The target is the anti-sigma factor antagonist from Bacillota.

Target sequence: MNVTIESSGNLVIAYLYGEIDHHTAVDIRDKIDNALSFIKPHHLILDFKNVTFMDSSGIGLVMGRYRLLMNFHASLEIRNVTKQTKKLMELAGLGSIAIIKEI

Starting antibody Fv, with VH and VL each numbered sequentially: VH: DVQLVESGGGLVQPGGSRKLSCAASGFTFSSRNMHWVRQAPEMGLEWVAYISSDGSKTYYGDTVKGRFTISRDNPKNTLFLQMTSLRSEDTAMYYCAREVTYPRVRISMGFYWGQGTSVTVSS VL: NIMLTQSPSSLAVSAGERVTMSCKSTQSLRLGDTKINFLAWYQQKPGQSPKLLIYWASLRYSGVPDRFTGSGSGTDFTLTINSVQPEDLAVYYCHQYHSLPTFGGGTKLEIK

A model of the two together, with the target as the first chain:
Amino acid sequence: MNVTIESSGNLVIAYLYGEIDHHTAVDIRDKIDNALSFIKPHHLILDFKNVTFMDSSGIGLVMGRYRLLMNFHASLEIRNVTKQTKKLMELAGLGSIAIIKEI
Amino acid sequence: DVQLVESGGGLVQPGGSRKLSCAASGFTFSSRNMHWVRQAPEMGLEWVAYISSDGSKTYYGDTVKGRFTISRDNPKNTLFLQMTSLRSEDTAMYYCAREVTYPRVRISMGFYWGQGTSVTVSS
Amino acid sequence: NIMLTQSPSSLAVSAGERVTMSCKSTQSLRLGDTKINFLAWYQQKPGQSPKLLIYWASLRYSGVPDRFTGSGSGTDFTLTINSVQPEDLAVYYCHQYHSLPTFGGGTKLEIK
């Protein structure tokens, strides 16, 4: 299991686990999108604390969720990333679409 | 720290075979994709071959496809290049190269290079 | 395969001068809609193996002096050395890893 979903009020938290790659990203995306369609939160948090590795699919996962959230004017936060992963995400342009908090 | 030490080069006659080795240390070898790159003076740098961290995927440059085989022995931290049907155009310095990444990220930043081993294909 | 063309093939400058060299790609090196470009620059000093200078088009690798600056996006990339030092005598190569790796032909920098 690579994702668990928690919701409280207008907040959804997706806890990510293990490796994020083109295989695992499919299930992660589907579970998050299903939760977003039912809850329609004001804020989504993607929690990377338990992510062991990621490839470029991790960046695509974030961008895709941002585009979906724009449909109902919700905000996006990324948390518990390493300093290096935050630097990568900022270079990829994710700093303009999400708040990125390091560990 | 990180070291890549190539060996197995030398003089080989056309049509001959040679197996290059690259001994890796200072990093978790089994977690890294590896490459061979060669350099002839007239051609500059030419990518030769790729092998994924678990060895399940390999790719070859067009000039060596069918003649060269990349392999790895993860327990022994060693990368190999088996070369056959060697031609004078294969004369080059052969470098072992490791993909560089941030910790826990599998998005390549480019290569860390060994010192190379020289292969000369000549009568 | 993605082709890389470097220019000029060689140049000579005095120490302290600013140097700019170009790498052009036949296809975009961007990762999707991100600002990441899969282009690296290497310095190869005489008798040595290449050393990574710049990755993702614009980020300096660990230990690389501030005088080295990478820029560009998509298909057009530039390496700049703000104030060339005598130890910068080398051939500089660009490298794309957006697909199967290819290298530019190199730019030889000489110091007068």

All structures and outcomes here are computed predictions, with no experimental confirmation.

The first variant combines VH R104L, VH V105F and VL I36W, and is predicted to be unfavorable for binding. In the starting design, VH R104 lies against target T52 and F53 and forms a backbone hydrogen bond with M54. VH V105 touches target L88, while VL I36 meets target L91 and A92. The variant has no reliable placement on the target. The larger rings may crowd this nonpolar patch, but no single substitution can be blamed. The starting design remains the reference, the design on which variants are built and against which they are judged.

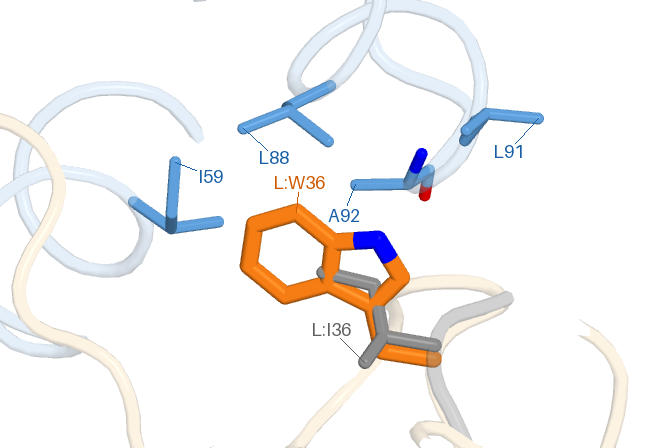
VL I36W beside target I59, L88, L91 and A92, with the old side chain gray, the new one orange and target residues blue. Dashes in these pictures mark polar contacts in a single prediction; only those that persist from model to model count as bonds in the text.

Per the model, VH I107T probably lowers affinity for the target sharply. In the reference, this CDR-H3 isoleucine rests against target D55, S56 and L88, whereas threonine leaves the binding mode uncertain. Threonine is also branched, but it is smaller and carries a hydroxyl, which suggests that the site needs more nonpolar surface than it offers. The substitution is dropped.

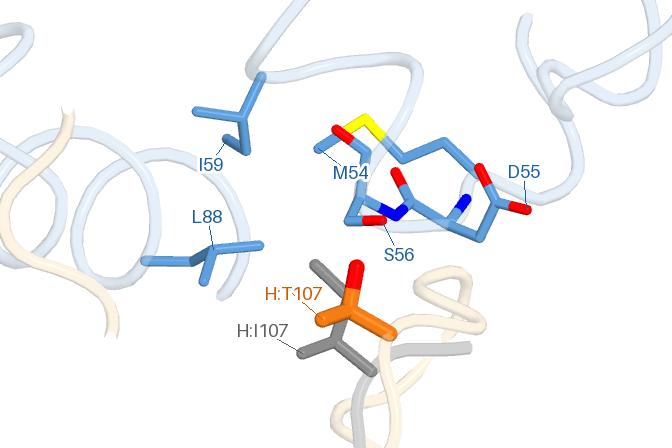
VH I107T among target M54, D55, S56, I59 and L88.

Engagement of the target by the variant with VH R104F and VH I107F is expected to wane markedly. Rings replace the side chains that meet target T52 and F53 on one side and D55, S56 and L88 on the other, and no dependable complex emerges. Rigid aromatics may fit poorly at either site, so added hydrophobic bulk does not by itself appear to help. The reference stands.

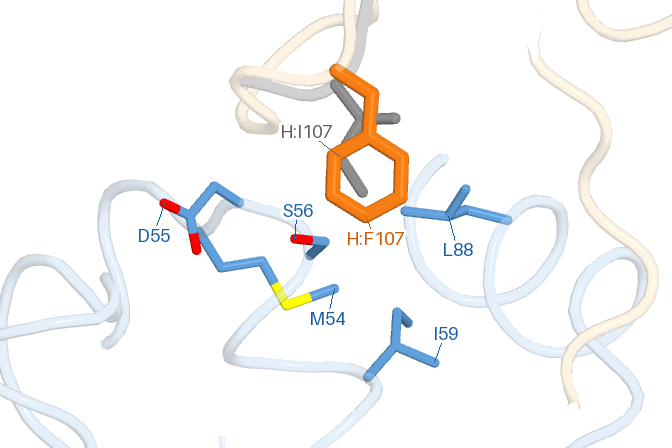
VH I107F with target M54, D55, S56, I59 and L88.

Predicted affinity after VH T101S, R104K and I107M is improved. VH position 101 has no lasting target contact before or after. VH K104 keeps target T52 and the backbone bond to M54 but gives up F53. VH M107 retains the isoleucine's partners and also reaches target I59. A flexible, unbranched methionine may follow this surface better, although its contribution is not isolated. All three substitutions enter the reference.

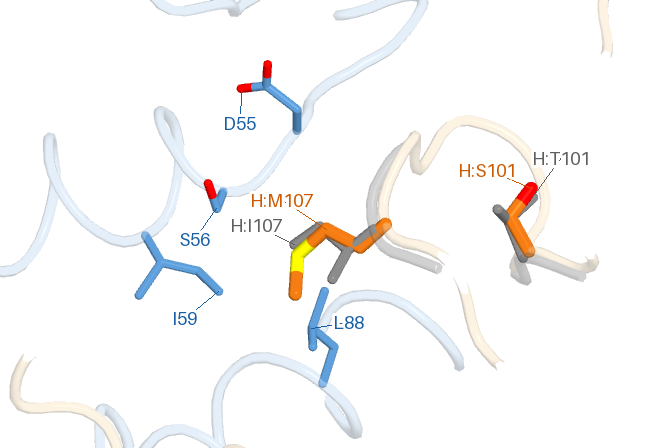
VH I107M and T101S, shown with target D55, S56, I59 and L88.

VL T34S, in CDR-L1, is computed to be favorable for binding. Serine touches target A92 just as threonine does, and the differences lie elsewhere. VH K104 picks up target F53, VL L31 gains target I59, and VL K35 settles against target A92. Meanwhile, VH V105 leaves target L88 and VH M107 leaves target I59. Removing a methyl group may let the loops seat differently. This variant becomes the reference.

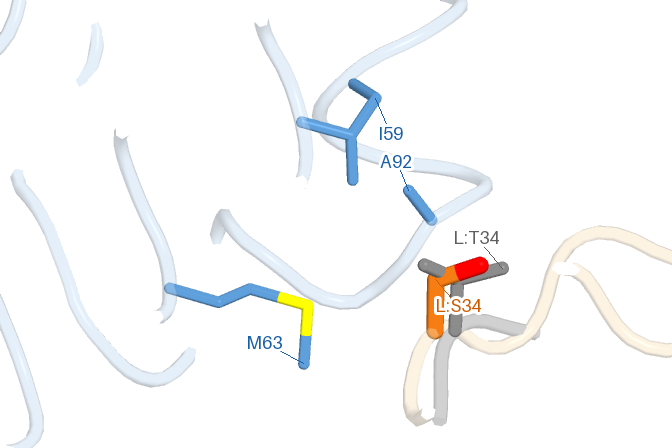
VL T34S near target I59, M63 and A92.

According to the model, VH Y102Q probably lowers affinity for the target. The tyrosine lies against target Q84, which the glutamine only grazes. A broad ring plausibly covers this helical surface better than a narrow, flexible amide does. The reference keeps its tyrosine.

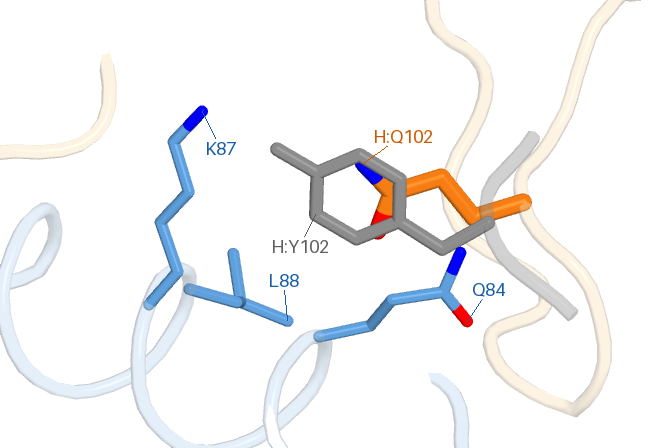
VH Y102Q facing target Q84, K87 and L88.

With VH Y102E and VL D33Y together, modelled engagement of the target wanes steeply. VH E102 hardly reaches target Q84, and VL Y33 trades the aspartate's salt bridge to target R67 for simple packing. VH K104 also loses target T52, and VL I36 loses target L88 and L91. The cost could come from the missing ring, the missing charge pair or the wider loosening. Neither substitution is kept.

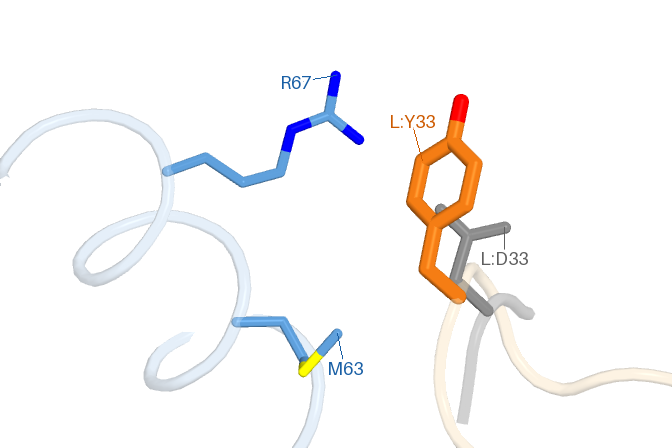
VL D33Y next to target M63 and R67.

Expected affinity after VH Y102F, VL S34H and VL K35R is greatly reduced. In the reference, VH Y102 contacts target Q84 and VL S34 contacts target A92, while VL K35 forms a backbone hydrogen bond with target A92 and lies along A92 and G93. The variant cannot be placed with confidence. Histidine may be too large where serine outperforms threonine, but the two conservative substitutions could also contribute. The reference is unchanged.

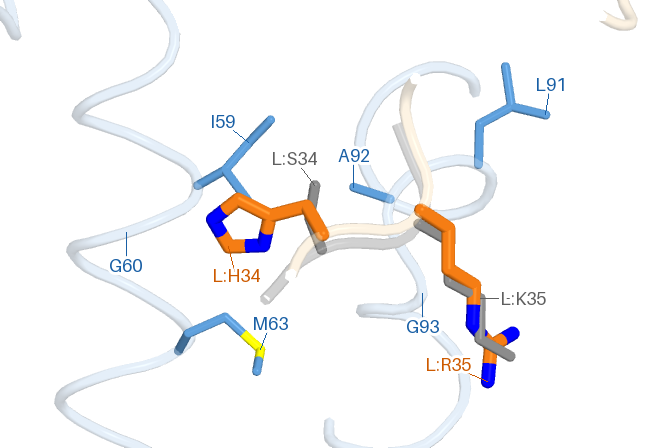
VL S34H and K35R with target I59, G60, M63, L91, A92 and G93.

The pairing of VL L31G and VL I36V is predicted to be favorable for binding. Glycine gives up the leucine's contacts with target S56 and I59, and valine keeps target L91 and A92 but not L88. VL D33 gains target S56 and loses its salt bridge to R67. In addition, VL S34 leaves target A92 and VH K104 leaves target F53. These changes, mostly losses, do not explain the gain, though smaller side chains may let CDR-L1 settle more easily. Both substitutions are carried forward.

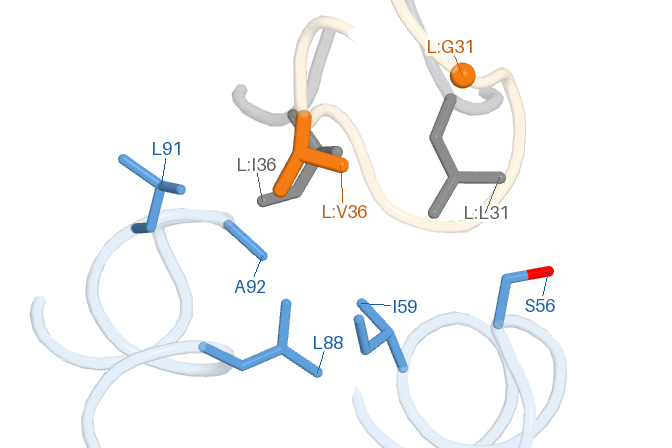
VL I36V and L31G alongside target S56, I59, L88, L91 and A92.

Per the model, VL S34G with VL S58G probably lowers affinity by a wide margin. In the reference, VL S34 now rests on target I59, and VL S58 in CDR-L2 just brushes target L91. The variant yields no trustworthy arrangement of the complex. Glycine removes a side chain and frees the backbone, so either loop may become too mobile. Both serines stay.

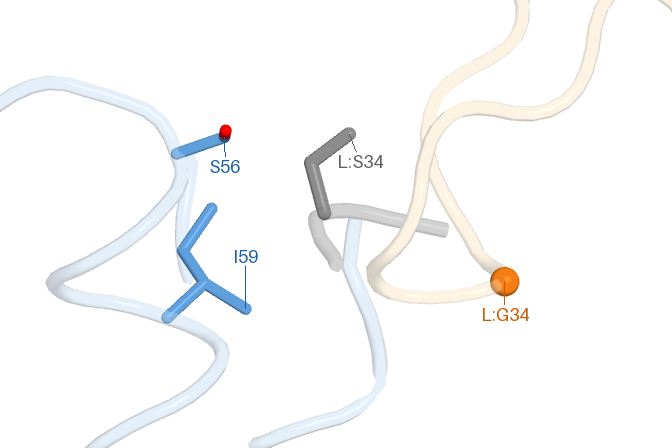
VL S34G near target S56 and I59, with the variant laid onto the earlier design's pose.

Computed engagement of the target by the variant with VL D33E and VL L59F falls sharply. VL E33 keeps the packing on target S56 and adds a hydrogen bond to it, another to the S57 backbone, and contact with G60. VL F59 meets target K87 and L91 as the leucine does. However, VH Y102 loses target L88, VH R106 loses target D55, and VL W56 loses target L91. The local gains seem to be outweighed by losses across the interface, and the variant is set aside.

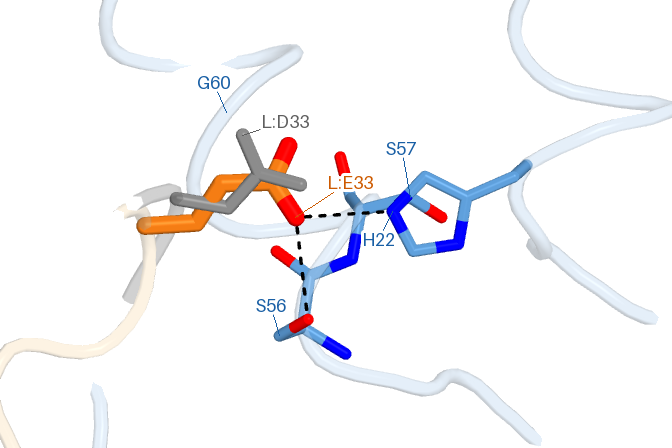
VL D33E among target H22, S56, S57 and G60.

After VH R106I and VH M107R, predicted affinity is much reduced. VH R106 normally forms a salt bridge with target E19, lies against F53 and D55, and hydrogen bonds backbone to backbone with M54. VH M107 covers target D55, S56 and L88. The variant's binding mode is unresolved. Isoleucine cannot pair with a carboxylate, and the new arginine would bring charge near a leucine, so either could be responsible. The reference holds.

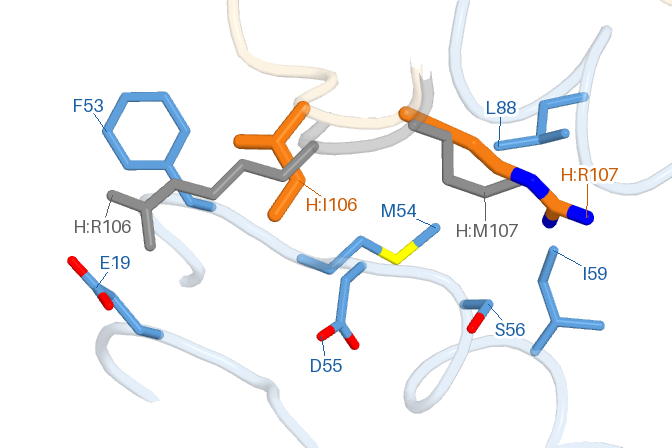
VH R106I and M107R overlaid on the earlier design's pose, with target E19, F53, D55, S56 and L88.

VH R106N together with VL L59Y is expected to be strongly unfavorable for binding. The replaced residues provide the salt bridge to target E19 and the packing on target K87 and L91, respectively, and the variant finds no convincing position. Asparagine is polar but short and neutral, so it is probably a poor stand-in for arginine. The bulkier tyrosine may add its own cost. Neither is adopted.

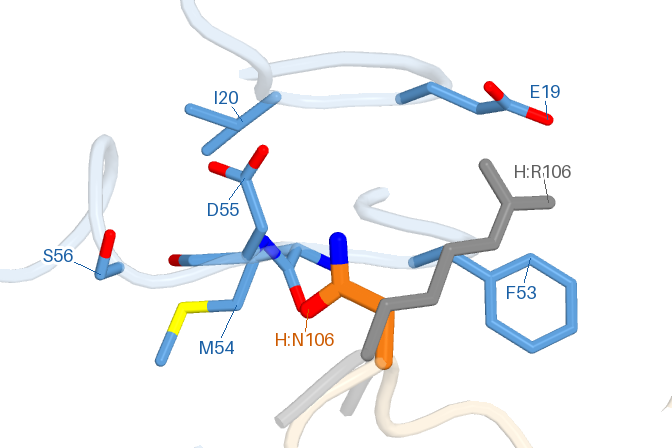
VH R106N superimposed on the earlier design's pose, near target E19, I20, F53, M54 and D55.

In the model, VL G31D with VL S58P probably boosts affinity for the target. The aspartate makes glancing contact with target S56, where glycine has no steady partner. Proline sits against target L91, which serine only skims. Its compact nonpolar ring suits a leucine neighbor and may also stiffen CDR-L2, though the credit cannot be divided between the substitutions. Both join the reference.

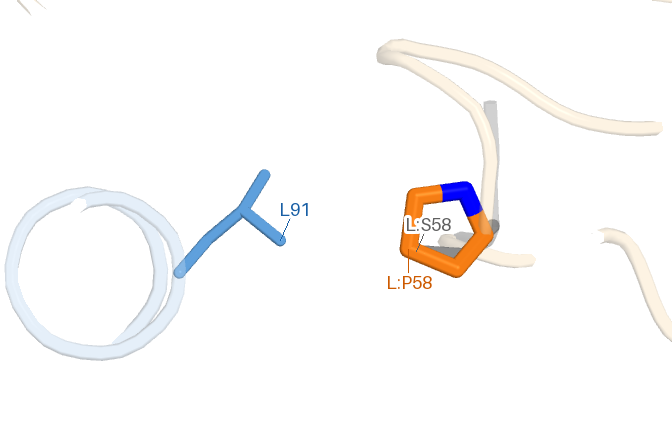
VL S58P beside target L91.

Engagement of the target by the variant carrying VL D33L and VL L59W is predicted to wane considerably. Each new residue keeps its predecessor's partners: target S56 for VL L33, and target K87 and L91 for VL W59. Their neighbors fare worse, as VL S34 loses target I59 and VL P58 loses target L91. The added bulk may displace adjacent residues in each loop. The variant is discarded.

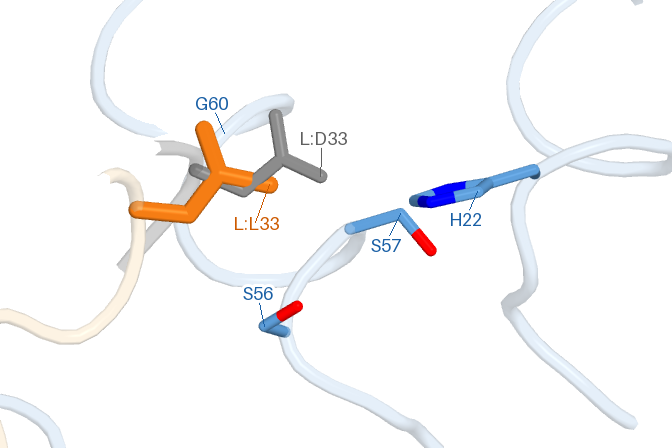
VL D33L with target H22, S56, S57 and G60.

Modelled affinity after VH R106F and VL L59F is severely reduced. Phenylalanine cannot reproduce the arginine's charge pairing with target E19, and a ring again replaces the leucine that meets target K87 and L91. The complex is too uncertain for new contacts to be read, so the lost charge and the added bulk both remain possible causes. The reference is retained.

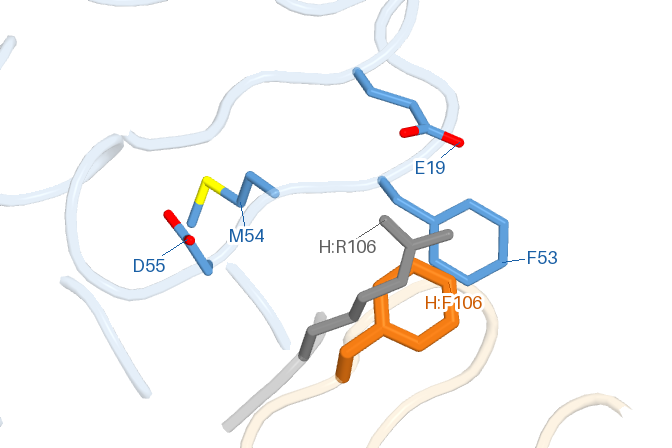
VH R106F placed on the earlier design's pose, with target E19, F53, M54 and D55.

VH M107Y combined with VL P58W is computed to be highly unfavorable for binding. Large aromatics replace the methionine that lies on target D55, S56 and L88 and the proline that meets target L91, and no reliable complex results. Crowding at either site is plausible, as is the loss of proline's restraint on the backbone. Neither substitution is kept.

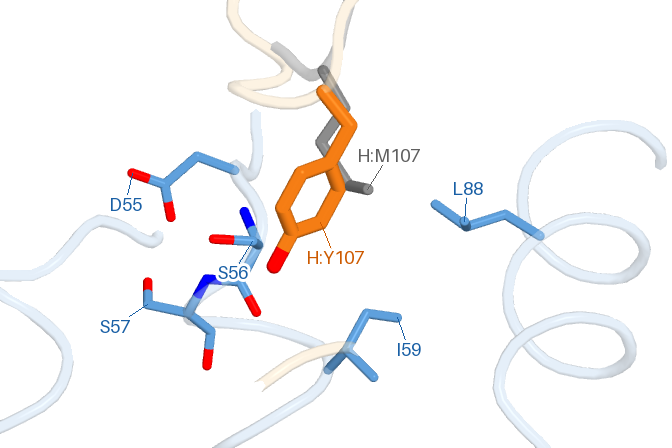
VH M107Y laid onto the earlier design's pose, among target D55, S56, S57, I59 and L88.

The best design overall carries VH T101S, R104K and I107M with VL L31D (by way of glycine), T34S, I36V and S58P. It is predicted to bind far better than the starting design, and its interface is modelled with confidence.

Final sequence: VH: DVQLVESGGGLVQPGGSRKLSCAASGFTFSSRNMHWVRQAPEMGLEWVAYISSDGSKTYYGDTVKGRFTISRDNPKNTLFLQMTSLRSEDTAMYYCAREVSYPKVRMSMGFYWGQGTSVTVSS VL: NIMLTQSPSSLAVSAGERVTMSCKSTQSLRDGDSKVNFLAWYQQKPGQSPKLLIYWAPLRYSGVPDRFTGSGSGTDFTLTINSVQPEDLAVYYCHQYHSLPTFGGGTKLEIK

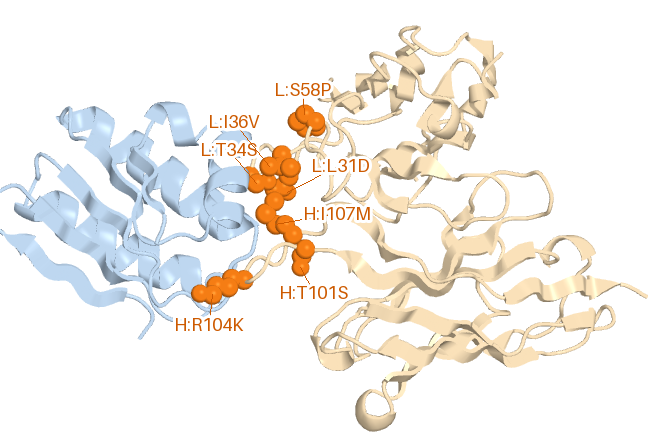
The whole final complex, with the target pale blue, the binder pale orange and side chains that differ from the start as orange spheres.

Against this target, the predictions favor a CDR-H3 that runs along target T52 to S56, with VH positions 104 and 106 hydrogen bonding to the backbone of target M54. Lysine or arginine serves at VH 104. Arginine is favored at VH 106, opposite target E19, although its replacements are only tested alongside other substitutions. VH 107 suits methionine or isoleucine, which joins VH V105 on target L88, and tyrosine is preferred at VH 102, against target Q84 and L88.

In VL, the predictions favor nonpolar cover for target L91 from V36, W56, P58 and L59. They also favor a small serine at VL 34, near target S56 and I59, and keep aspartate at VL 33, even without its salt bridge. VL K35 ends up close to the like-charged target R67, a possible liability.

The changes to avoid, on these predictions, are threonine at VH 107, glutamine at VH 102 and, less certainly, loss of the charge at VH 106 or paired glycines at VL 34 and 58. Every variant that adds an aromatic ring at VH 107 or VL 59 also fares far worse, though always in combination. Modest side chains that preserve their neighbors' contacts are generally favored over added bulk.